Scientist: Which surface of the target does this nanobody cover?

Colleague: A patch of helices and loops, mixing charged and hydrophobic side chains, on a DUF4258 domain-containing protein from an Anaerolineales bacterium. All structures and binding outcomes here are computed predictions, not measurements.

Scientist: The target sequence is MTKINFELIREKVREGDYEISVHATERMRRRGITLDHVENAIISGEIIERDPRARPFPKCIFWGFTVPKGESIHVVCSITPKSKVVTVYFPEEDEWARDRYRAGEL

The starting nanobody is DVQLVESGGGLVQPGGSLRLSCAYSGSISNIEWVDWYRQAPGKERELVAGIIWRRLGGADSTNYADSVKGRFTISRDSAKNTVYLQMNSLKPEDTAVYYCNAFVSISGEGYDYWGQGTQVTVSS

Modelled complex:
Amino acid sequence: MTKINFELIREKVREGDYEISVHATERMRRRGITLDHVENAIISGEIIERDPRARPFPKCIFWGFTVPKGESIHVVCSITPKSKVVTVYFPEEDEWARDRYRAGEL
Amino acid sequence: DVQLVESGGGLVQPGGSLRLSCAYSGSISNIEWVDWYRQAPGKERELVAGIIWRRLGGADSTNYADSVKGRFTISRDSAKNTVYLQMNSLKPEDTAVYYCNAFVSISGEGYDYWGQGTQVTVSS
């Protein structure tokens, strides 16, 4: 079993060697989420969920914050075939508690 | 403020090509990306292609709607403050007004600026 190291996404983002999906750019636009917010969440944020068996590709969720408002954002990334921002969103209370736990787990 | 002026639209036969230009000016240092949208009569405005250049590492990133992938190419020339949309293998379904949009981030707030649009008509 090959272990997937989602931390490698952070270095790919620092190098500019990653993609942003059309869906993610539409979400960023609608919500006023900037590239700085997304990149900071990936580089310095917390990985709060790892799904190495996700389809079509393994994915994880990074948790970070907007500035100056300080709102939580989640950045969903896949790692293969290339590091890619899949979507971005503000965690909703009916799905997430304290912005990081799946609803019903607390 | 950022100003955007589109050009290069026109009438073309199916299978033909056009290159659209989006010249940007004004407070351009805060532009994070530029997108092309289009709106056909009776339809909603839709994202066609986008180019992001303020990424860490400096590399541009491009993305395309599925309907144009492989046929359209977005690019930029920063020396001319211009973003291009090269449209090849045009189809009647590509007929629309094409709009340039710039996304600008100032102090953590996002702002959209739009051009006036340029008509592309693909018809026999």
């Amino acid at each position: 079993m090959t272990k997937i190291n989602f931390e490698l996404i952070r270095e790919k983002v620092r190098e500019g060697d990653y993609e942003i999906s059309v869906h993610a750019t539409e979400r960023m636009r609608r919500r006023g989420i900037t590239l700085d917010h997304v990149e900071n969440a990936i580089i310095s944020g917390e990985i709060i969920e790892r799904d190495p068996r996700a389809r079509p590709f393994p994915k994880c969720i990074f948790w970070g914050f907007t500035v100056p408002k300080g709102e939580s954002i989640h950045v969903v990334c896949s790692i293969t075939p290339k590091s890619k921002v899949v979507t971005v969103y503000f965690p909703e209370e009916d799905e997430w508690a304290r912005d990081r736990y799946r609803a019903g787990e607390l | 403020d950022v100003q955007l002026v589109e050009s290069g639209g026109g009438l073309v036969q199916p299978g033909g090509s056009l290159r659209l230009s989006c010249a940007y000016s004004g407070s351009i240092s805060n532009i994070e990306w530029v997108d092309w949208y289009r709106q056909a009569p009776g339809k909603e405005r839709e994202l066609v292609a986008g180019i992001i250049w303020r990424r860490l590492g400096g590399a541009d990133s491009t993305n395309y709607a599925d309907s144009v992938k492989g046929r359209f190419t977005i690019s930029r020339d920063s020396a001319k403050n211009t973003v291009y949309l090269q449209m090849n293998s045009l189809k009647p379904e590509d007929t629309a007004v094409y709009y340039c949009n710039a996304f600008v981030s100032i102090s953590g707030e996002g702002y959209d600026y739009w051009g006036q649009g340029t008509q592309v008509t693909v018809s026999s």

Numbering is sequential along each chain, not by an antibody scheme. The best design so far is our template. What about mutating its glutamate 32 to aspartate and tryptophan 33 to phenylalanine, in CDR1?

Colleague: The starting design has no reliable pose, so their contacts are unknown. Predicted affinity hardly changes, and this mutant cannot be placed confidently either.

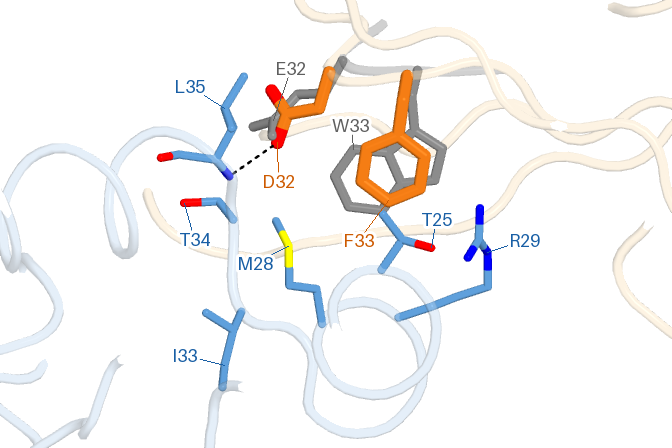
Binder Asp32 and Phe33 near target Met28, Arg29 and Thr34, with old side chains gray, new ones orange and target residues blue. Only one of the repeated predictions is pictured each time, with dashes for its possible hydrogen bonds; only those that persist from model to model count as bonds in the text.

Scientist: And tryptophan 33 to tyrosine, glycine 57 to histidine in CDR2, and glutamate 109 to tyrosine in CDR3?

Colleague: Their original contacts are also unknown. Predicted affinity falls, with no trustworthy pose to explain why.

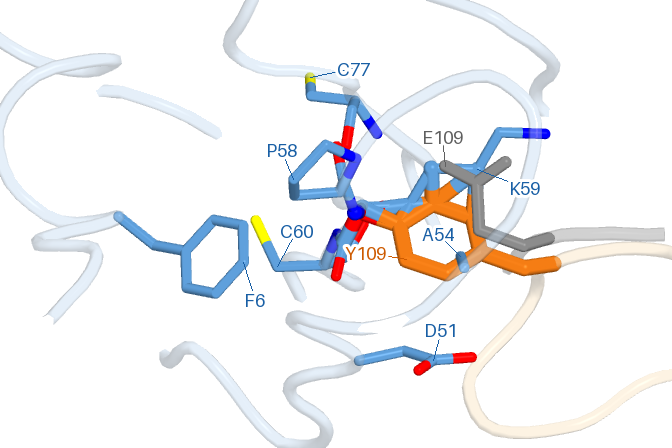
Glutamate 109 to tyrosine near target Pro58 and Lys59, with the old binder overlaid on the new pose.

Scientist: Tryptophan 33 to phenylalanine alone?

Colleague: This mutant is predicted to bind more weakly. Aspartate 32 may have compensated earlier, but both poses are uncertain.

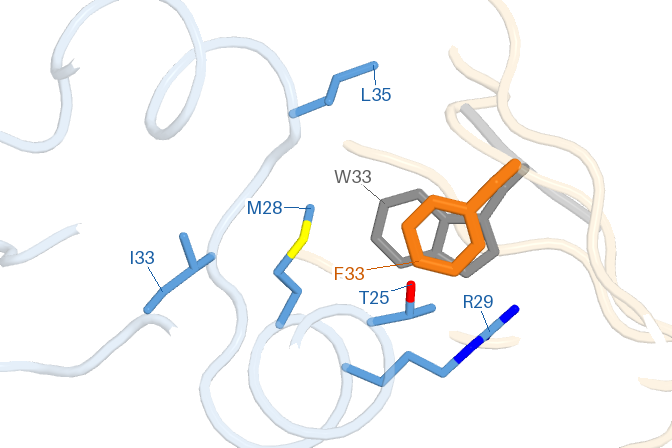
Tryptophan 33 to phenylalanine beside target Met28 and Arg29.

Scientist: What about tryptophan 33 to alanine?

Colleague: The modelled interface improves, making this the template. A credible pose emerges, with Ala33 just grazing target Arg29, too little contact to explain the gain.

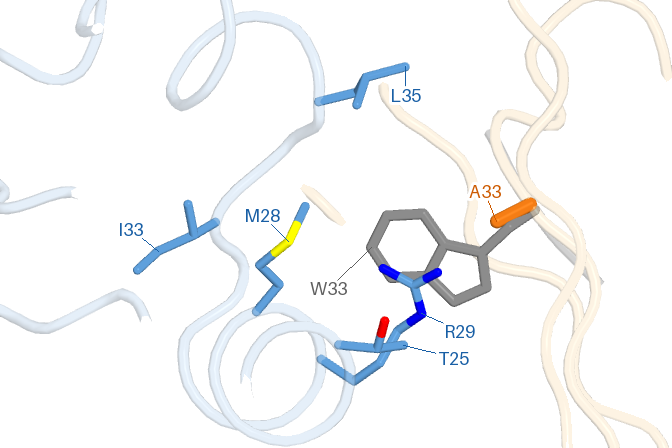
Tryptophan 33 to alanine beside target Met28 and Arg29.

Scientist: Next, alanine 33 to glutamine and tryptophan 53 to leucine?

Colleague: Ala33 has that light contact, and Trp53, in CDR2, has no consistent partner. Predicted affinity falls sharply. The pose becomes unreliable, and neither mutation can be singled out.

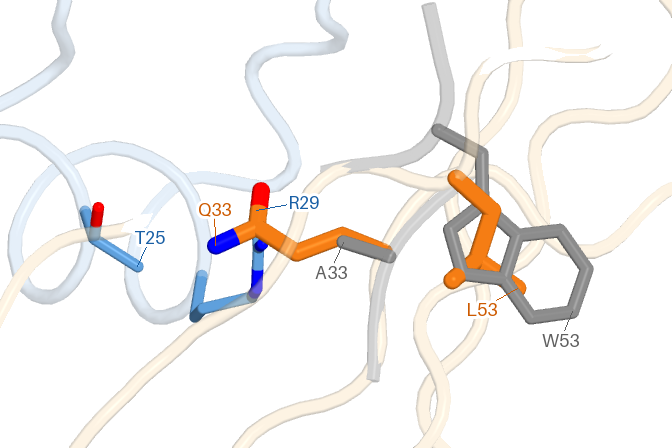
Alanine 33 to glutamine and tryptophan 53 to leucine, overlaid on the template's pose near target Thr25 and Arg29.

Scientist: Aspartate 35 to asparagine, with glycine 110 to leucine?

Colleague: Asp35, in CDR1, forms a salt bridge with target Arg29, while Gly110, in CDR3, skims target Gly32 and Thr34. The modelled interface improves greatly, and both mutations are kept. Asn35 only brushes target Thr25, but Leu110 packs against Gly32 and Thr34, plausibly covering surface the target's glycine leaves open. The binder's framework Tyr37 gains hydrogen bonds to target Glu26 and Arg29, perhaps offsetting the lost salt bridge.

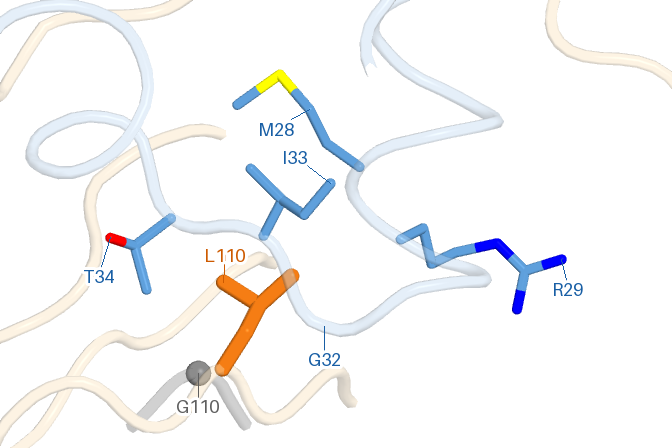
Glycine 110 to leucine beside target Gly32 and Thr34.

Scientist: Phenylalanine 103 to asparagine and glutamate 109 to tyrosine, both in CDR3?

Colleague: Phe103 rests on target Thr25 and Arg29, and Glu109 pairs with target Lys69. Predicted affinity rises, so this becomes the template. Asn103 scarcely reaches Arg29, while Tyr109 lies against target Pro68 and Lys69. A ring on proline and lysine's carbon chain may be worth more than an exposed salt bridge, though either mutation could be responsible.

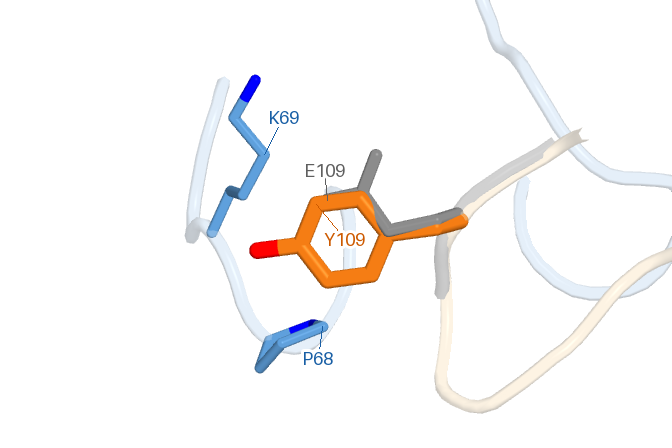
Glutamate 109 to tyrosine beside target Pro68 and Lys69.

Scientist: Leucine 56 to valine and serine 105 to arginine?

Colleague: Leu56, in CDR2, leans on target Glu39, and Ser105, in CDR3, on target Thr34. The mutant is predicted to bind far more weakly and has no dependable pose. Arginine may be too long there, or valine too short.

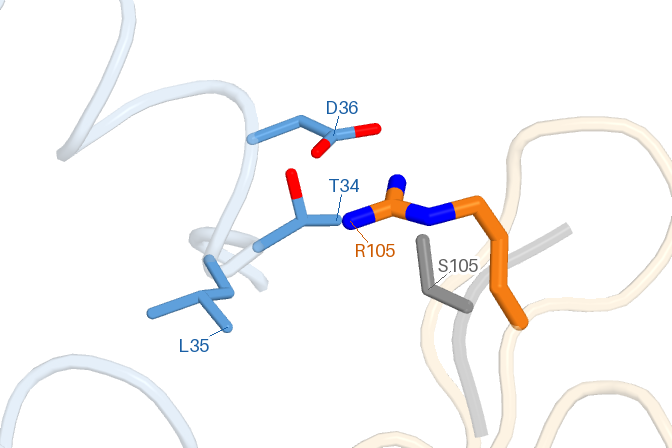
Serine 105 to arginine, overlaid on the template's pose near target Thr34 and Asp36.

Scientist: How about arginine 54 to tyrosine, leucine 56 to phenylalanine and leucine 110 to isoleucine?

Colleague: Arg54, in CDR2, hydrogen-bonds to the backbone of target Gly16 and Tyr18, and the leucines pack as before. The modelled interface deteriorates badly, leaving no convincing pose. Losing arginine's hydrogen bonds is one possible cause.

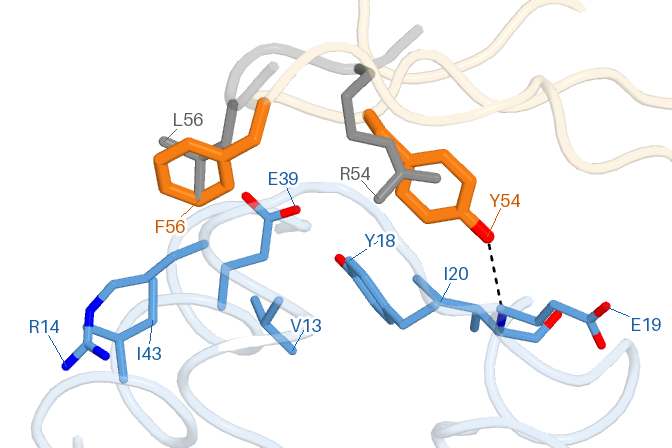
Arginine 54 to tyrosine and leucine 56 to phenylalanine near target Tyr18 and Glu39.

Scientist: Asparagine 35 to tyrosine and leucine 110 to glutamine?

Colleague: Asn35 brushes target Thr25, and Leu110 covers target Gly32 and Thr34. Predicted affinity falls steeply. Gln110 keeps that packing and hydrogen-bonds to the backbone of target Ile33. Tyr35 presses on target Thr25 and Arg29, but binder Tyr37 loses target Glu26, suggesting that the new ring displaces a useful contact.

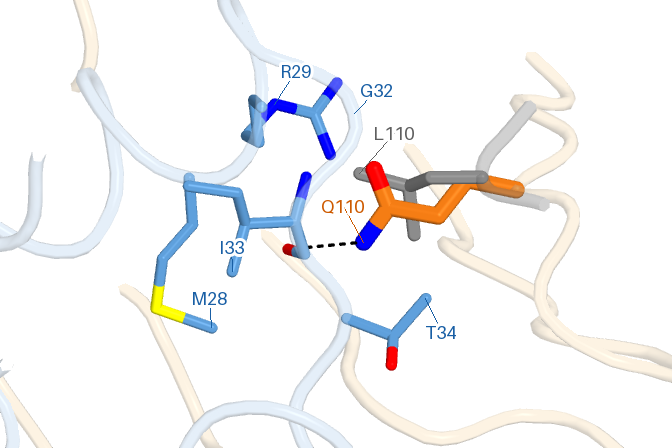
Leucine 110 to glutamine beside target Gly32, Ile33 and Thr34.

Scientist: Serine 105 to asparagine by itself?

Colleague: Ser105 sits against target Thr34. Predicted affinity stays about level, so the template stands. Asn105 keeps that contact and adds a hydrogen bond to target Asp36, which may merely replace one with water.

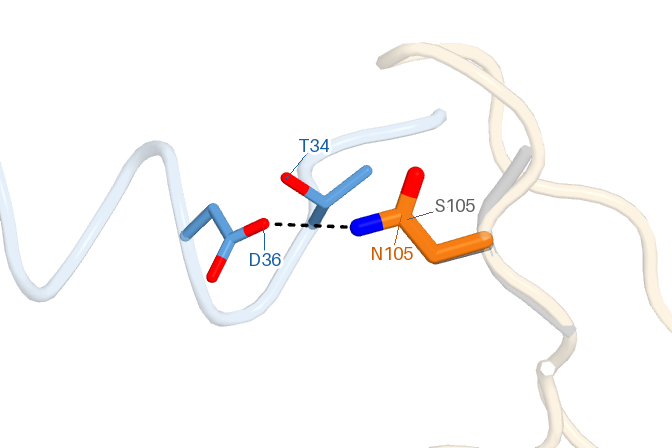
Serine 105 to asparagine beside target Thr34 and Asp36.

Scientist: Suppose that mutation joins alanine 33 to tryptophan and tryptophan 53 to phenylalanine?

Colleague: Ala33 now has no consistent contact, Trp53 grazes target Leu35, and Ser105 meets target Thr34. This mutant is predicted to bind more tightly, and all three mutations carry forward. Trp33 packs on target Met28 and Arg29, Phe53 has no steady partner, and Asn105 again bonds to target Asp36. Binder Glu32 and Gly108 gain hydrogen bonds to target Asp36's backbone and His37, respectively. Tryptophan suits methionine and arginine, so its value may depend on the surrounding binder residues, although its effect is not isolated here.

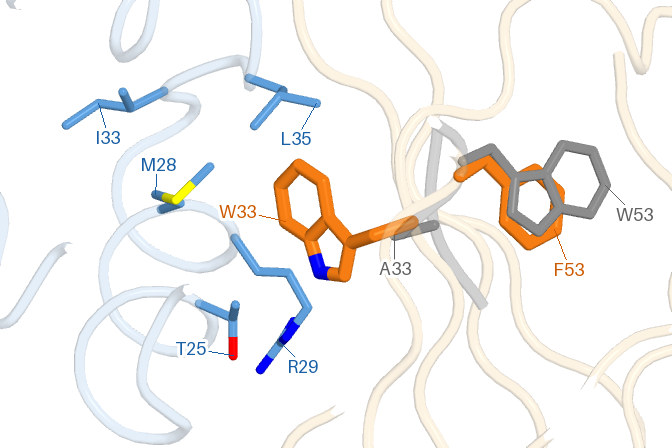
Alanine 33 to tryptophan and tryptophan 53 to phenylalanine near target Met28, Arg29 and Leu35.

Scientist: Asparagine 103 to valine?

Colleague: Asn103 now packs on target Arg29. With this single mutation, the modelled interface deteriorates severely. Val103 still meets Arg29, but binder Glu32, Asn105 and Gly108 lose their hydrogen bonds to target Asp36 and His37. Asparagine may support a CDR3 shape that branched valine disturbs.

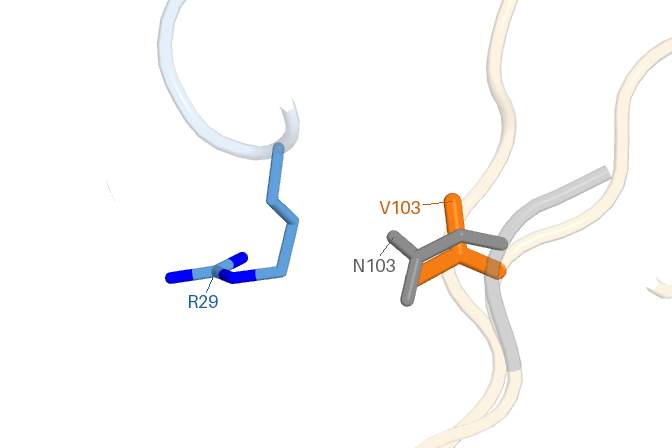
Asparagine 103 to valine beside target Arg29.

Scientist: Isoleucine 52 to leucine, glycine 58 to arginine and leucine 110 to alanine?

Colleague: In CDR2, Ile52 packs on target Ile20 and Leu35, and Gly58 skims target Glu15. Leu110 spans target Arg29, Gly32 and Thr34. Predicted affinity falls. Leu52 keeps its partners, and Arg58 forms a salt bridge with target Asp17 but nears the like charge of target Lys82. Ala110 reaches only Gly32, so lost packing probably contributes.

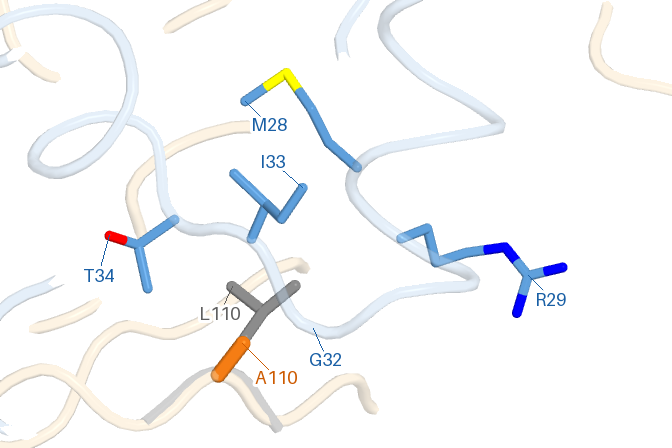
Leucine 110 to alanine beside target Arg29, Gly32 and Thr34.

Scientist: Arginine 54 to leucine and leucine 110 to arginine?

Colleague: Arg54 now hydrogen-bonds to target Tyr18 and pairs with target Glu39, while Leu110 packs as before. Much weaker binding is predicted. Leu54 merely rests on target Gly16. Arg110 bonds to the backbone of target Ile33 but leaves Thr34 and puts a positive charge beside target Arg29. Binder Arg55 gains salt bridges to target Asp36 and Glu39, apparently without making up the loss.

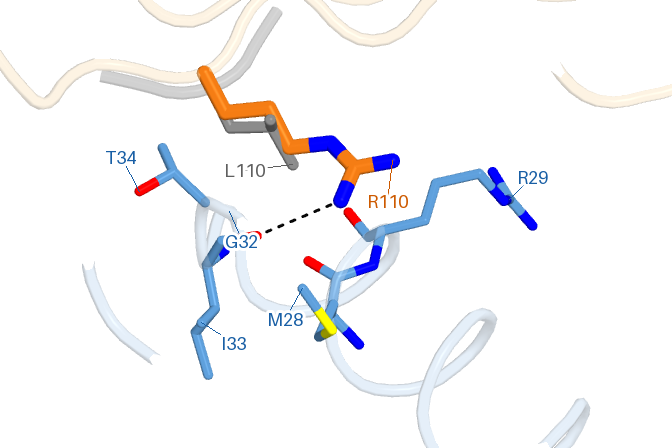
Leucine 110 to arginine beside target Arg29, Gly32 and Ile33.

Scientist: Asparagine 105 to arginine and tyrosine 109 to tryptophan?

Colleague: Asn105 contacts target Thr34 and Asp36, and Tyr109 covers target Pro68 and Lys69. Predicted affinity drops heavily, and the pose becomes uncertain. Both mutants carrying Arg105 behave this way, hinting at crowding, though neither tests it alone.

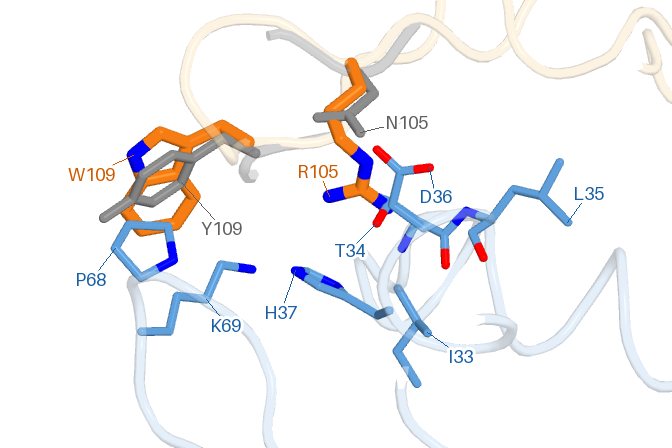
Asparagine 105 to arginine and tyrosine 109 to tryptophan, overlaid on the template's pose near target Asp36 and Pro68.

Scientist: Alanine 59 to glycine, asparagine 105 to glutamine and leucine 110 to serine?

Colleague: Ala59, in CDR2, grazes target Gly16, and the other two sit as before. The modelled interface deteriorates sharply. Gly59 has no steady contact, Gln105 bonds to target Leu35's backbone instead of Asp36, and Ser110 reaches only target Gly32. Binder Glu32 also loses its backbone partners, so this edge of the interface seems to loosen.

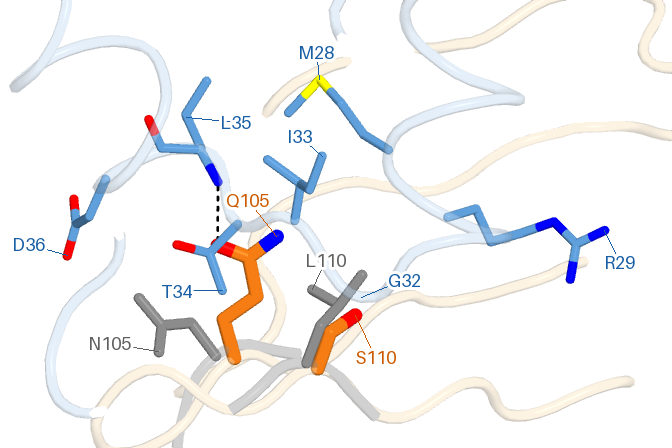
Leucine 110 to serine and asparagine 105 to glutamine near target Gly32, Leu35 and Asp36.

Scientist: Which design comes out best overall?

Colleague: The template with Asn35, Phe53, Asn103, Asn105, Tyr109 and Leu110, and with Trp33 restored. It has a confident pose and is predicted to bind far more tightly than the start.

Its sequence is DVQLVESGGGLVQPGGSLRLSCAYSGSISNIEWVNWYRQAPGKERELVAGIIFRRLGGADSTNYADSVKGRFTISRDSAKNTVYLQMNSLKPEDTAVYYCNANVNISGYLYDYWGQGTQVTVSS

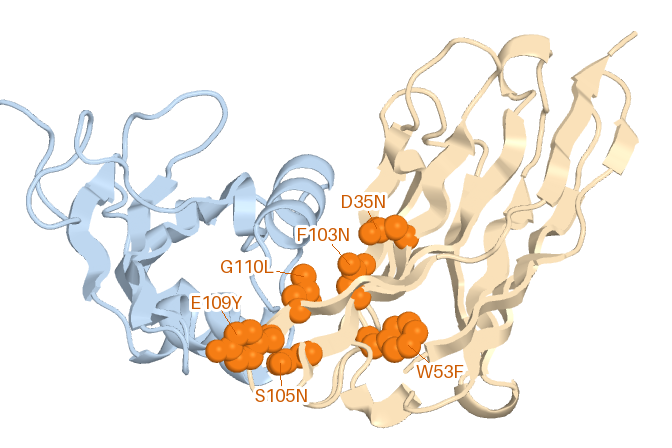
The final complex, target pale blue and binder pale orange, with side chains that differ from the start as orange spheres.

Scientist: So what does this target want from a binder?

Colleague: The predictions favor surrounding target Arg29 with the binder's Trp33, Tyr37, Asn103 and Trp114, plus Asp112 for a salt bridge. They favor hydrophobic side chains at binder 110, leucine over target Gly32 and Thr34, and at 52, against target Ile20 and Leu35. Tyrosine at 109 suits target Pro68 and Lys69, arginine at 54 serves target Tyr18 and Glu39, and a compact polar residue at 105 fits beside target Thr34 and Asp36.

They argue against valine at 103 and, less certainly because the mutations come in groups, against arginine at 105, tyrosine at 35, or replacing Arg54 or Leu110. Above all, they disfavor gaining one polar contact at the expense of existing packing and hydrogen bonds.